# Editing a nanobody against a Vibrio DUF3892 protein

The nanobody covers a largely hydrophobic helix and the neighbouring strands of a DUF3892 domain-containing protein from Vibrio. All complexes here are modelled, and the binding outcomes are predictions drawn from them, not measurements.

Target sequence: MKVATCVKKDEKGNITNIGFNNNKMTVTYGVAMLMTENGETNLEISETKDGKRYLRQKGDESLSNNLDNLPICS

Starting binder: QVQLQESGGGLVQAGGSLRLSCAASGSGFRFKAFGWYRQAPGKEREFVAGIDTGGGAVYADSVKGRFTISRDNAKNTVYLQMNSLKPEDTAVYYCAVVGDNPYYDTSDNDIGYIYWGQGTQVTVSS

Computed backbone of the complex, before any changes:
């Protein structure tokens, strides 16, 4: 299982990349989505009210469970 | 409705090369990211390589330096060039895609739907 440990963001703050296992493997957001659907990551896929899918951190930590809380990949 | 068709699999001797193709089709659908996966008999499906619209590519450690992913955005087709093949590369190789649904998509930063291909067999003999 790959564990998300960091993110990269564009100038608008949108997440463009996700780093796994202490940045041993950094992938684009779309590739991370594919890996997560295949059950390979500690992330989960959720949906907006419009039905579009996005990544978030798994857990019962409902108060603050999103990728923006991860440090920036170096 | 999105369809993925893998091709290019076959039987090859160790040390040989194959090139896989995956053509994505779907009326009005925009394809954002492609991935290649493989599943050997009795094993879990594993990530091989992925590529986004901007050409950013990533590889599993087991194939890094031997496999190259590329895409033709005009044809919505992804390729996997497999060099220096080993018997442990024997597997069914699956293409997968993330794409937008144009009916709902008015923004370029949303992730749409995920589709999987039917797979193509790659067999590497020693």
């Amino acid at each position: 299982m790959k564990v998300a440990t960091c993110v990269k963001k564009d100038e608008k703050g949108n997440i463009t990349n996700i780093g796994f296992n202490n940045n041993k493997m950094t992938v684009t957001y779309g590739v991370a989505m594919l890996m997560t659907e295949n059950g390979e990551t500690n992330l989960e896929i959720s949906e907006t009210k419009d039905g579009k899918r996005y990544l978030r951190q798994k857990g019962d930590e409902s108060l603050s469970n999103n990728l923006d809380n991860l440090p920036i990949c170096s | 409705q999105v369809q993925l068709q893998e091709s290019g699999g076959g039987l090859v001797q160790a040390g040989g090369s194959l090139r896989l193709s995956c053509a994505a089709s779907g009326s009005g659908f925009r394809f954002k990211a492609f991935g290649w996966y493989r599943q050997a008999p009795g094993k879990e499906r594993e990530f091989v390589a992925g590529i986004d619209t901007g050409g950013g590519a990533v590889y599993a450690d087991s194939v890094k330096g031997r496999f190259t992913i590329s895409r033709d955005n005009a044809k919505n087709t992804v390729y996997l060039q497999m060099n220096s093949l080993k018997p442990e590369d024997t597997a069914v190789y699956y293409c997968a895609v993330v794409g937008d649904n144009p009916y709902y998509d008015t923004s370029d930063n949303d992730i749409g739907y995920i589709y999987w291909g039917q797979g193509t067999q790659v067999t590497v003999s020693s």

Numbering is sequential along each chain, not by antibody convention. The target helix presents Y29, G30, M33, L34 and E37, and a nearby strand carries K52 and R53. Each design is made from, and compared with, the best so far, called the parent sequence. Edited residues are always the binder's.

## G56H and G112Q

G56 in CDR2 has no lasting target contact, and G112 in CDR3 grazes target R53. Carrying both edits, the binder is predicted to bind more weakly than the parent sequence. No reliable pose emerges, so the cause is unresolved.

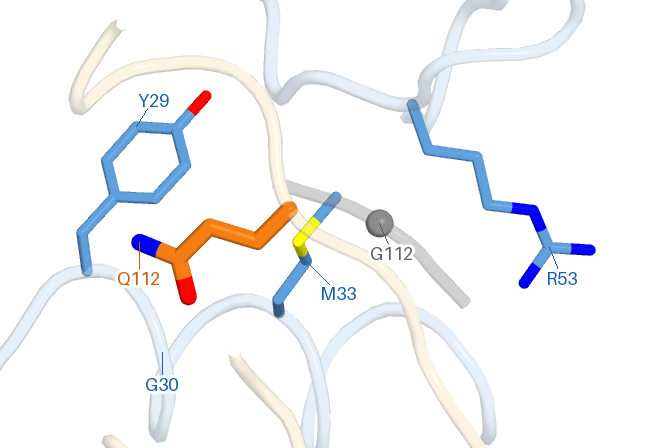
G112Q near target Y29, G30, M33 and R53, with the old residue gray, the new one orange and the target blue. These views use one predicted model apiece and draw its polar contacts as dashes; the text counts only contacts that most of the models share.

## D52Y, V98A and S107R

D52 in CDR2 rests on target T28. In CDR3, V98 lies against target M33 and L34, and S107 brushes K52. Adding these edits should make binding weaker in the model. The pose is uncertain, but disturbing two helix contacts could explain the loss.

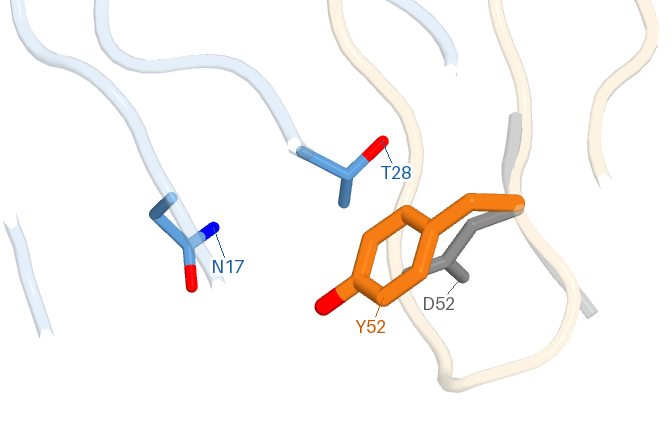
D52Y laid onto the parent pose, with target N17 and T28.

## A33G, Y113D and I114F

A33 in CDR1 sits against target G30. In CDR3, Y113 skims target G51, and I114 meets M33 and E37. These edits yield a looser predicted binder. Without a dependable pose, their effects cannot be separated.

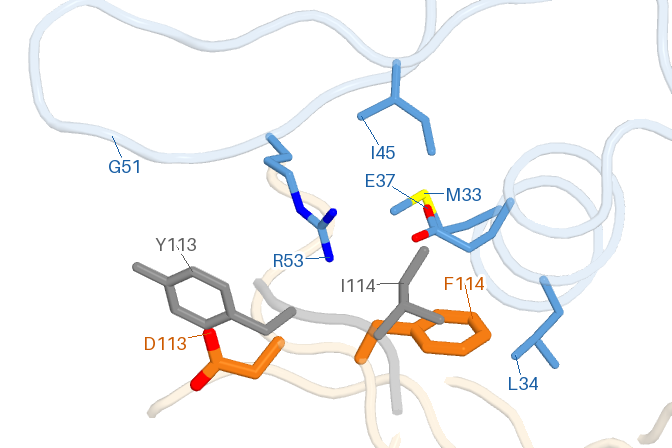
I114F and Y113D with target M33, L34, E37, G51 and R53.

## V97L, D105E and D110E

Within CDR3, V97 lightly touches target L34, D105 grazes target K52, and D110 leans on that same lysine. The predicted outcome is a loss. Each edit lengthens a side chain, so crowding is possible, though no trustworthy pose shows it.

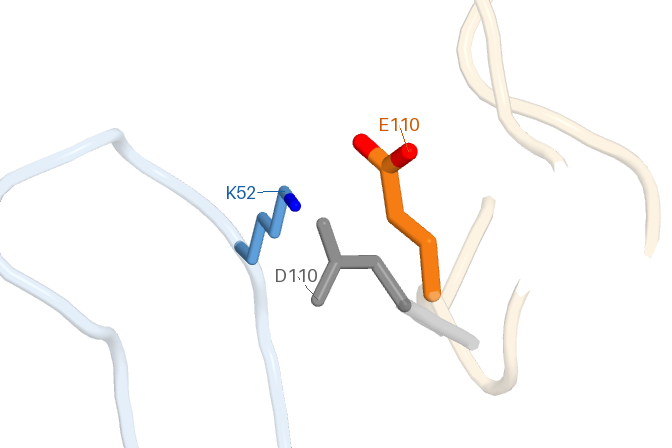
D110E beside target K52.

## T106S

T106 in CDR3 only just reaches target K52. The expected consequence is roughly preserved binding, and the parent sequence stays. S106 makes no persistent contact, while binder W116 gains one with target E37. The threonine methyl appears dispensable.

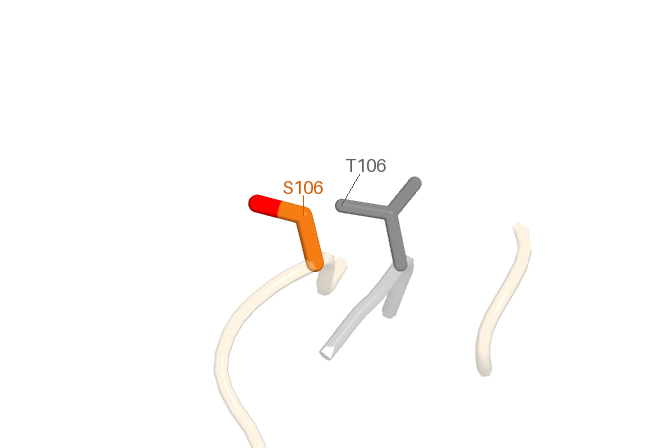
T106S, with the parent laid onto the new pose and no target residue close enough to draw.

## D110G

D110 lies against target K52. The prediction for this edit is a probable wash, and it is not kept. G110 brushes target Y29, M33 and R53. Binder G112 gains a backbone hydrogen bond with target R53, and binder Y113 settles on K52, perhaps compensating for the missing aspartate.

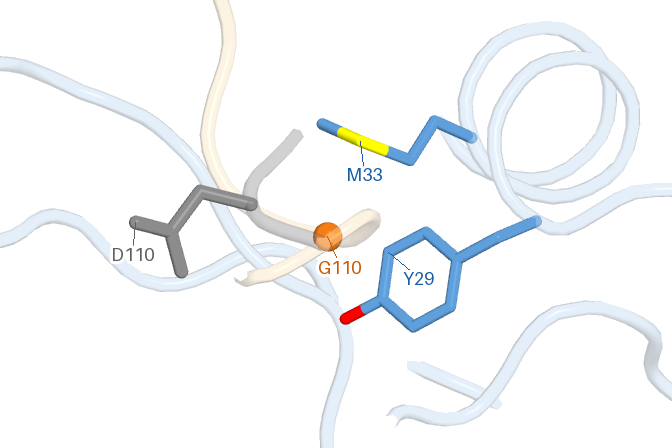
D110G near target Y29 and M33, with the parent laid onto the new pose.

## S107G, I111L and I114D

S107 grazes target K52. I111 in CDR3 covers target Y29 and M33 and pairs its backbone with R53, while I114 meets target M33 and E37. With these edits, the modelled interaction is weaker and the pose unreliable. An aspartate beside acidic E37 and nonpolar M33 is one plausible cause.

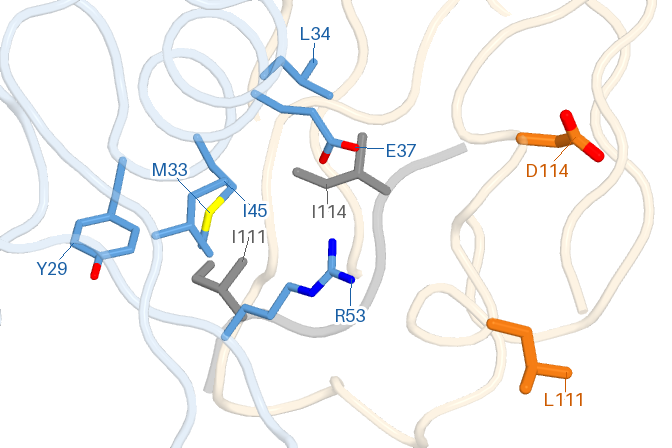
I114D and I111L laid onto the parent pose, with target Y29, M33, E37 and R53.

## D105S, S107G and I114V

D105 and S107 skim target K52, and I114 rests on M33 and E37. Adding these edits should leave predicted binding about the same, so the parent sequence stands. S105 and G107 hold no steady contact. V114 keeps both helix contacts and adds target L34, suggesting that a smaller branched side chain fits here.

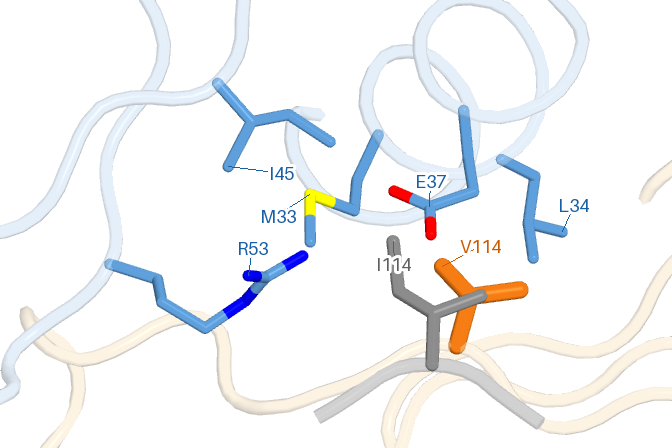
I114V with target M33, L34 and E37.

## S107G and I111F

S107 brushes target K52, and I111 sits on Y29 and M33. The pair yields a tighter predicted binder, which becomes the parent sequence.

G107 has no lasting contact. F111 keeps the isoleucine's contacts, including the backbone bond to target R53, and also reaches G30. Binder N101 and G112 gain hydrogen bonds to target G51 and R53 respectively, and binder Y113 leans on R53. A flat ring may suit the space over a helix glycine, although I111F is not tested alone.

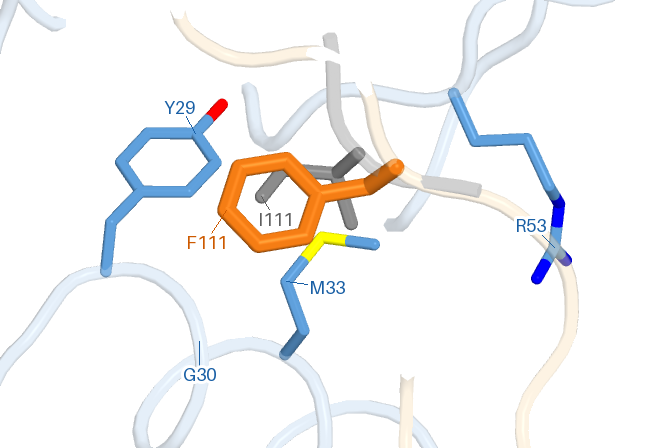
I111F with target Y29, G30, M33 and R53.

## G50D, N109Y and Y113F

G50 in CDR2 grazes target V31. N109 in CDR3 skims target N14, I15, K52 and R53, and Y113 rests on R53. The computed outcome is a large loss, with no credible pose. Placing a charge beside hydrophobic V31 may contribute.

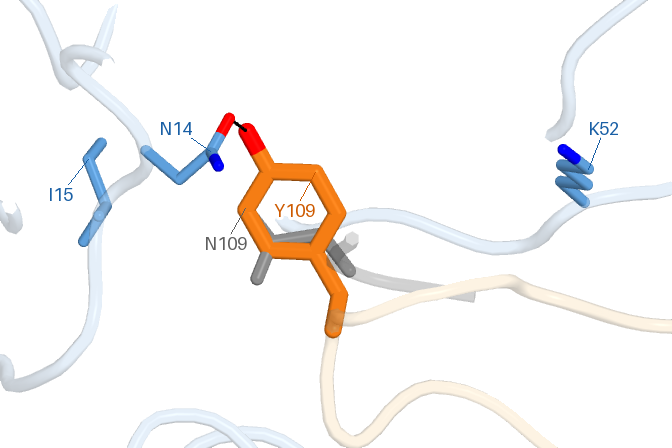
N109Y with target N14, I15 and K52.

## F34Y, V58R and Y113F

F34 in CDR1 lightly touches target L34, V58 in CDR2 lies on target M25 and V27, and Y113 meets target R53. The predicted consequence is greatly weakened binding. The pose is unresolved, but arginine seems a poor match for the valine's nonpolar patch.

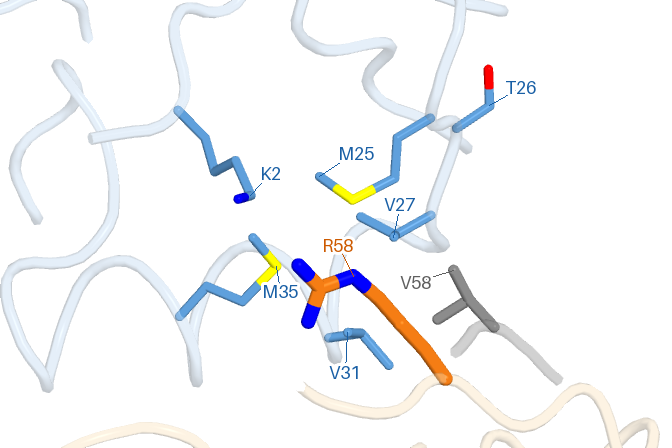
V58R with target K2, M25, V27 and M35.

## V98T and I114L

V98 now sits against target G30 and L34, and I114 against M33, L34 and E37. The model indicates a probable severe impairment and gives no reliable pose. Both edits alter helix contacts, and neither can be singled out.

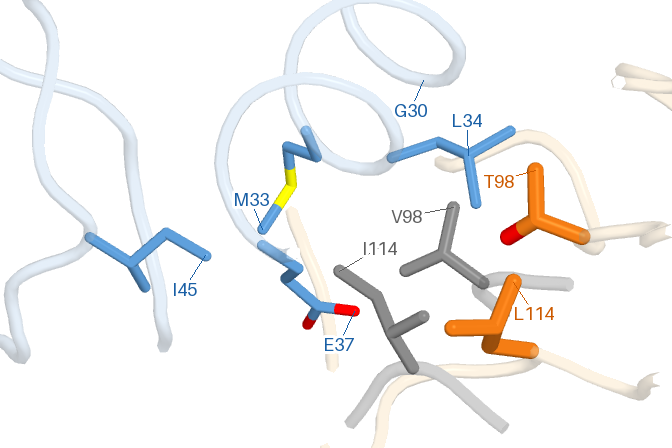
I114L and V98T with target G30, M33, L34 and E37.

## A96K, Y104G and I114V

In CDR3, A96 grazes target L34, Y104 leans on target K52, and I114 lies along the helix. Carrying these edits, the binder forms a far weaker predicted interaction, in an uncertain pose. Since an earlier design tolerates V114, the lysine near L34 or the more flexible loop is a likelier cause.

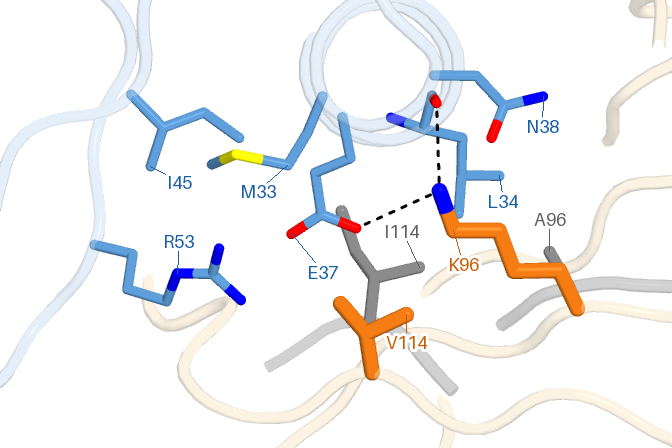
I114V and A96K with target M33, L34, E37 and N38.

## F34Y, V98T and Y104N

F34 brushes target L34, V98 covers G30 and L34, and Y104 rests on K52. Adding these edits is expected to make binding tighter, and all three enter the parent sequence.

Y34 and T98 keep their predecessors' contacts, N104 lets go of the target, and the pose shifts. Binder F47 gains target L34, binder V58 gains M35, and binder D61 forms a salt bridge with K2. Binder A33 loses target V31, and binder Y37 and N101 lose hydrogen bonds to M35 and G51. The benefit may come from this reseating as a whole.

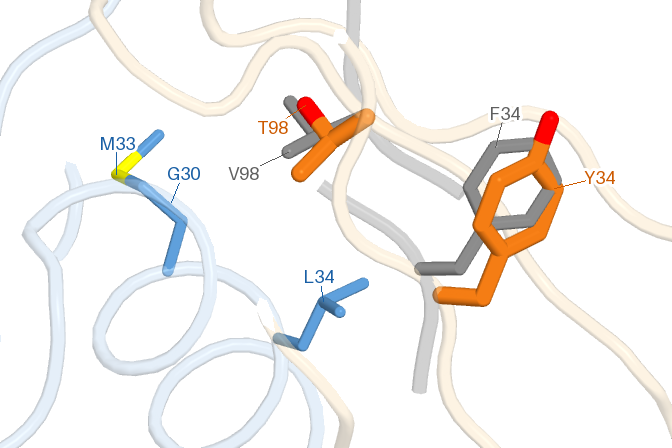
V98T and F34Y with target G30, M33 and L34.

## G35N, D105N and F111L

G35 in CDR1 skims target L34, D105 has no stable contact, and F111 now only grazes target R53. These edits yield a much looser predicted binder with no dependable pose. Asparagine may not fit in the glycine's space, but the contacts do not settle this.

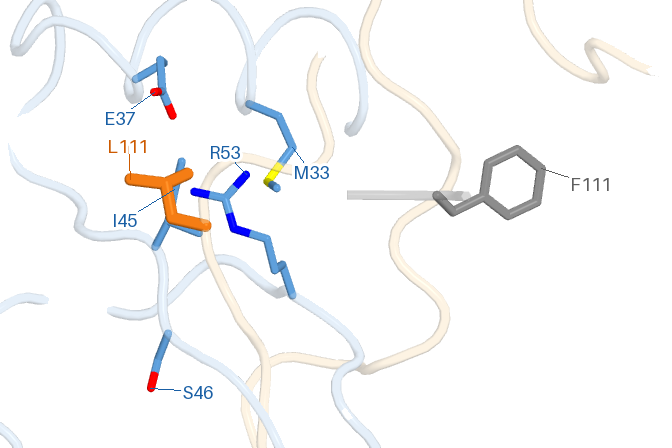
F111L laid onto the parent pose, with target M33, E37 and R53.

## I114L

I114 lies against target L34 and E37. The predicted outcome is a large loss. L114 keeps only E37. Binder D100 and Y113 lose hydrogen bonds to target G30 and E47, and binder P102 leaves target Y29. In this parent sequence, moving one side-chain branch seems to unsettle much of CDR3.

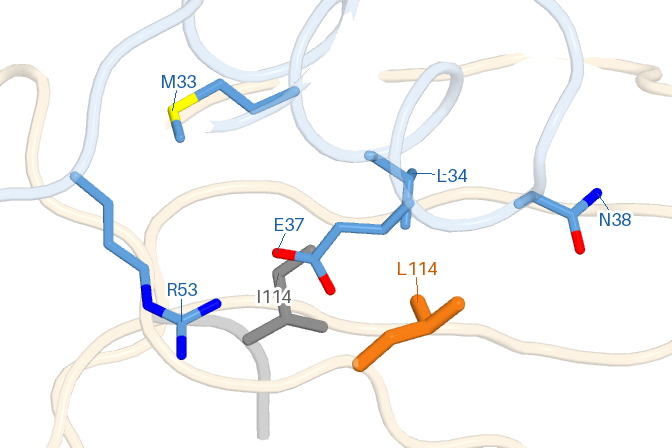
I114L with target M33, L34 and E37.

## G99W

G99 in CDR3 just reaches target G30. The computed consequence is strengthened binding, and the edit joins the parent sequence. W99 still only grazes G30, and binder V58 loses target M35, so the contacts do not explain the gain.

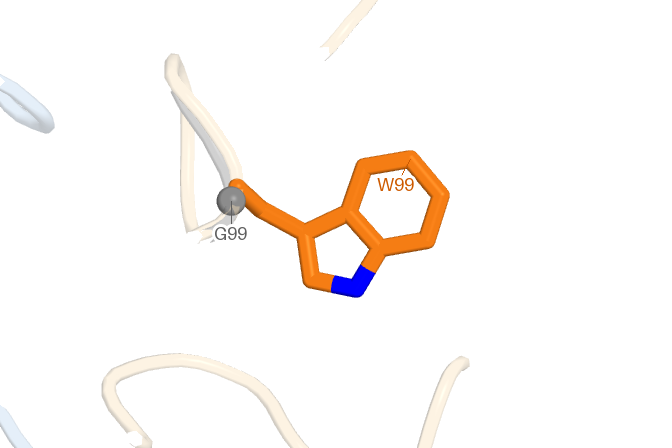
G99W, with no target residue near enough to draw.

## I51P, A96L and F111W

I51 in CDR2 brushes target V31, A96 skims L34, and F111 lightly touches K52 and R53. The prediction is a probable impairment.

P51 grazes target T28 and V31, L96 presses on L34, and W111 covers Y29, G30 and M33 with a backbone bond to R53. However, the pose shifts: binder Y37 trades target L34 for E40, and binder F47 trades E40 for M25. Displacing these framework residues may outweigh the new packing.

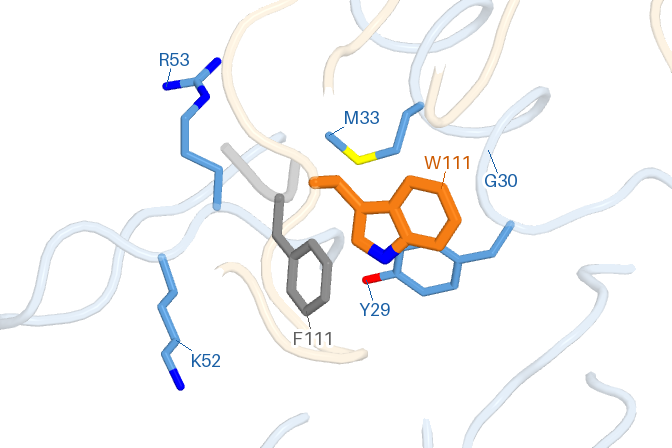
F111W with target Y29, G30, M33 and R53.

## Y34F, Y113R and I114L

Y34 grazes target L34. Y113 hydrogen-bonds to target E47 and the G51 backbone and rests on R53, while I114 meets target L34 and E37. Carrying these edits, the binder forms a stronger predicted interaction and becomes the parent sequence.

F34 still grazes target L34, R113 merely brushes R53, and L114 holds both L34 and E37. Binder V58 regains target M35, and binder F111 settles against K52 and Y54. Since I114L alone is harmful, its companion edits probably let the loop accommodate leucine.

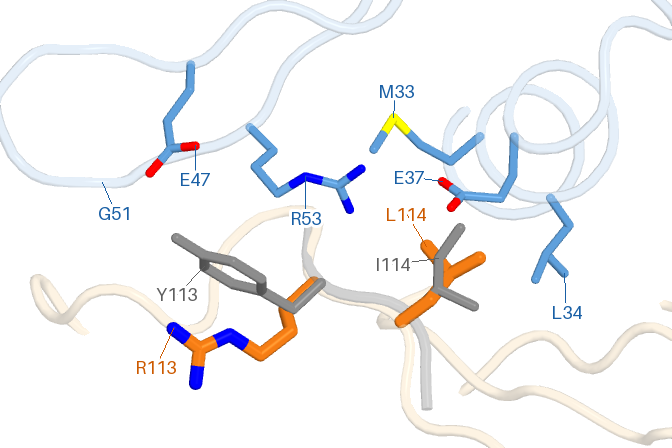
I114L and Y113R with target L34, E37, E47, G51 and R53.

## V98T, G99W, Y104N, S107G, I111F, Y113R and I114L together

The best design overall carries these edits, with position 34 back to phenylalanine. It is predicted to bind far better than the starting binder, and its interface is modelled with confidence.

Final binder: QVQLQESGGGLVQAGGSLRLSCAASGSGFRFKAFGWYRQAPGKEREFVAGIDTGGGAVYADSVKGRFTISRDNAKNTVYLQMNSLKPEDTAVYYCAVTWDNPYNDTGDNDFGRLYWGQGTQVTVSS

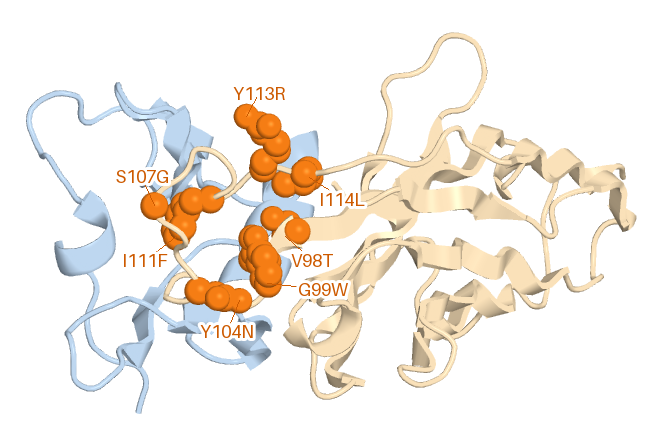
The whole final complex, with the target pale blue, the binder pale orange and side chains that differ from the start as orange spheres.

## What the target wants from a binder

The predictions favor nonpolar cover around target L34 and M35, supplied by the binder's framework aromatics Y37 and F47, by V58, and by a compact branched residue at 98. Small binder A33 fits against target G30. Position 114 suits an aliphatic side chain, with the best shape depending on the surrounding edits.

Along the target's K52 to Y54 strand, the favored designs carry phenylalanine at 111 and hydrogen-bond to R53 through the backbone of 111 and 112. Polar contacts complete the site: binder D100 with target T28 and G30, binder R45 with N38, and binder D61 with K2. Binder positions 105 to 107 and 110 tolerate smaller residues.

The predictions disfavor designs that put charge near the hydrophobic face, at binder 50, 58, 96 or 114, and those with leucine or tryptophan at 111, although all that evidence comes from combined edits. They also argue against judging an edit by its own contacts alone, because added packing can accompany a worse fit elsewhere.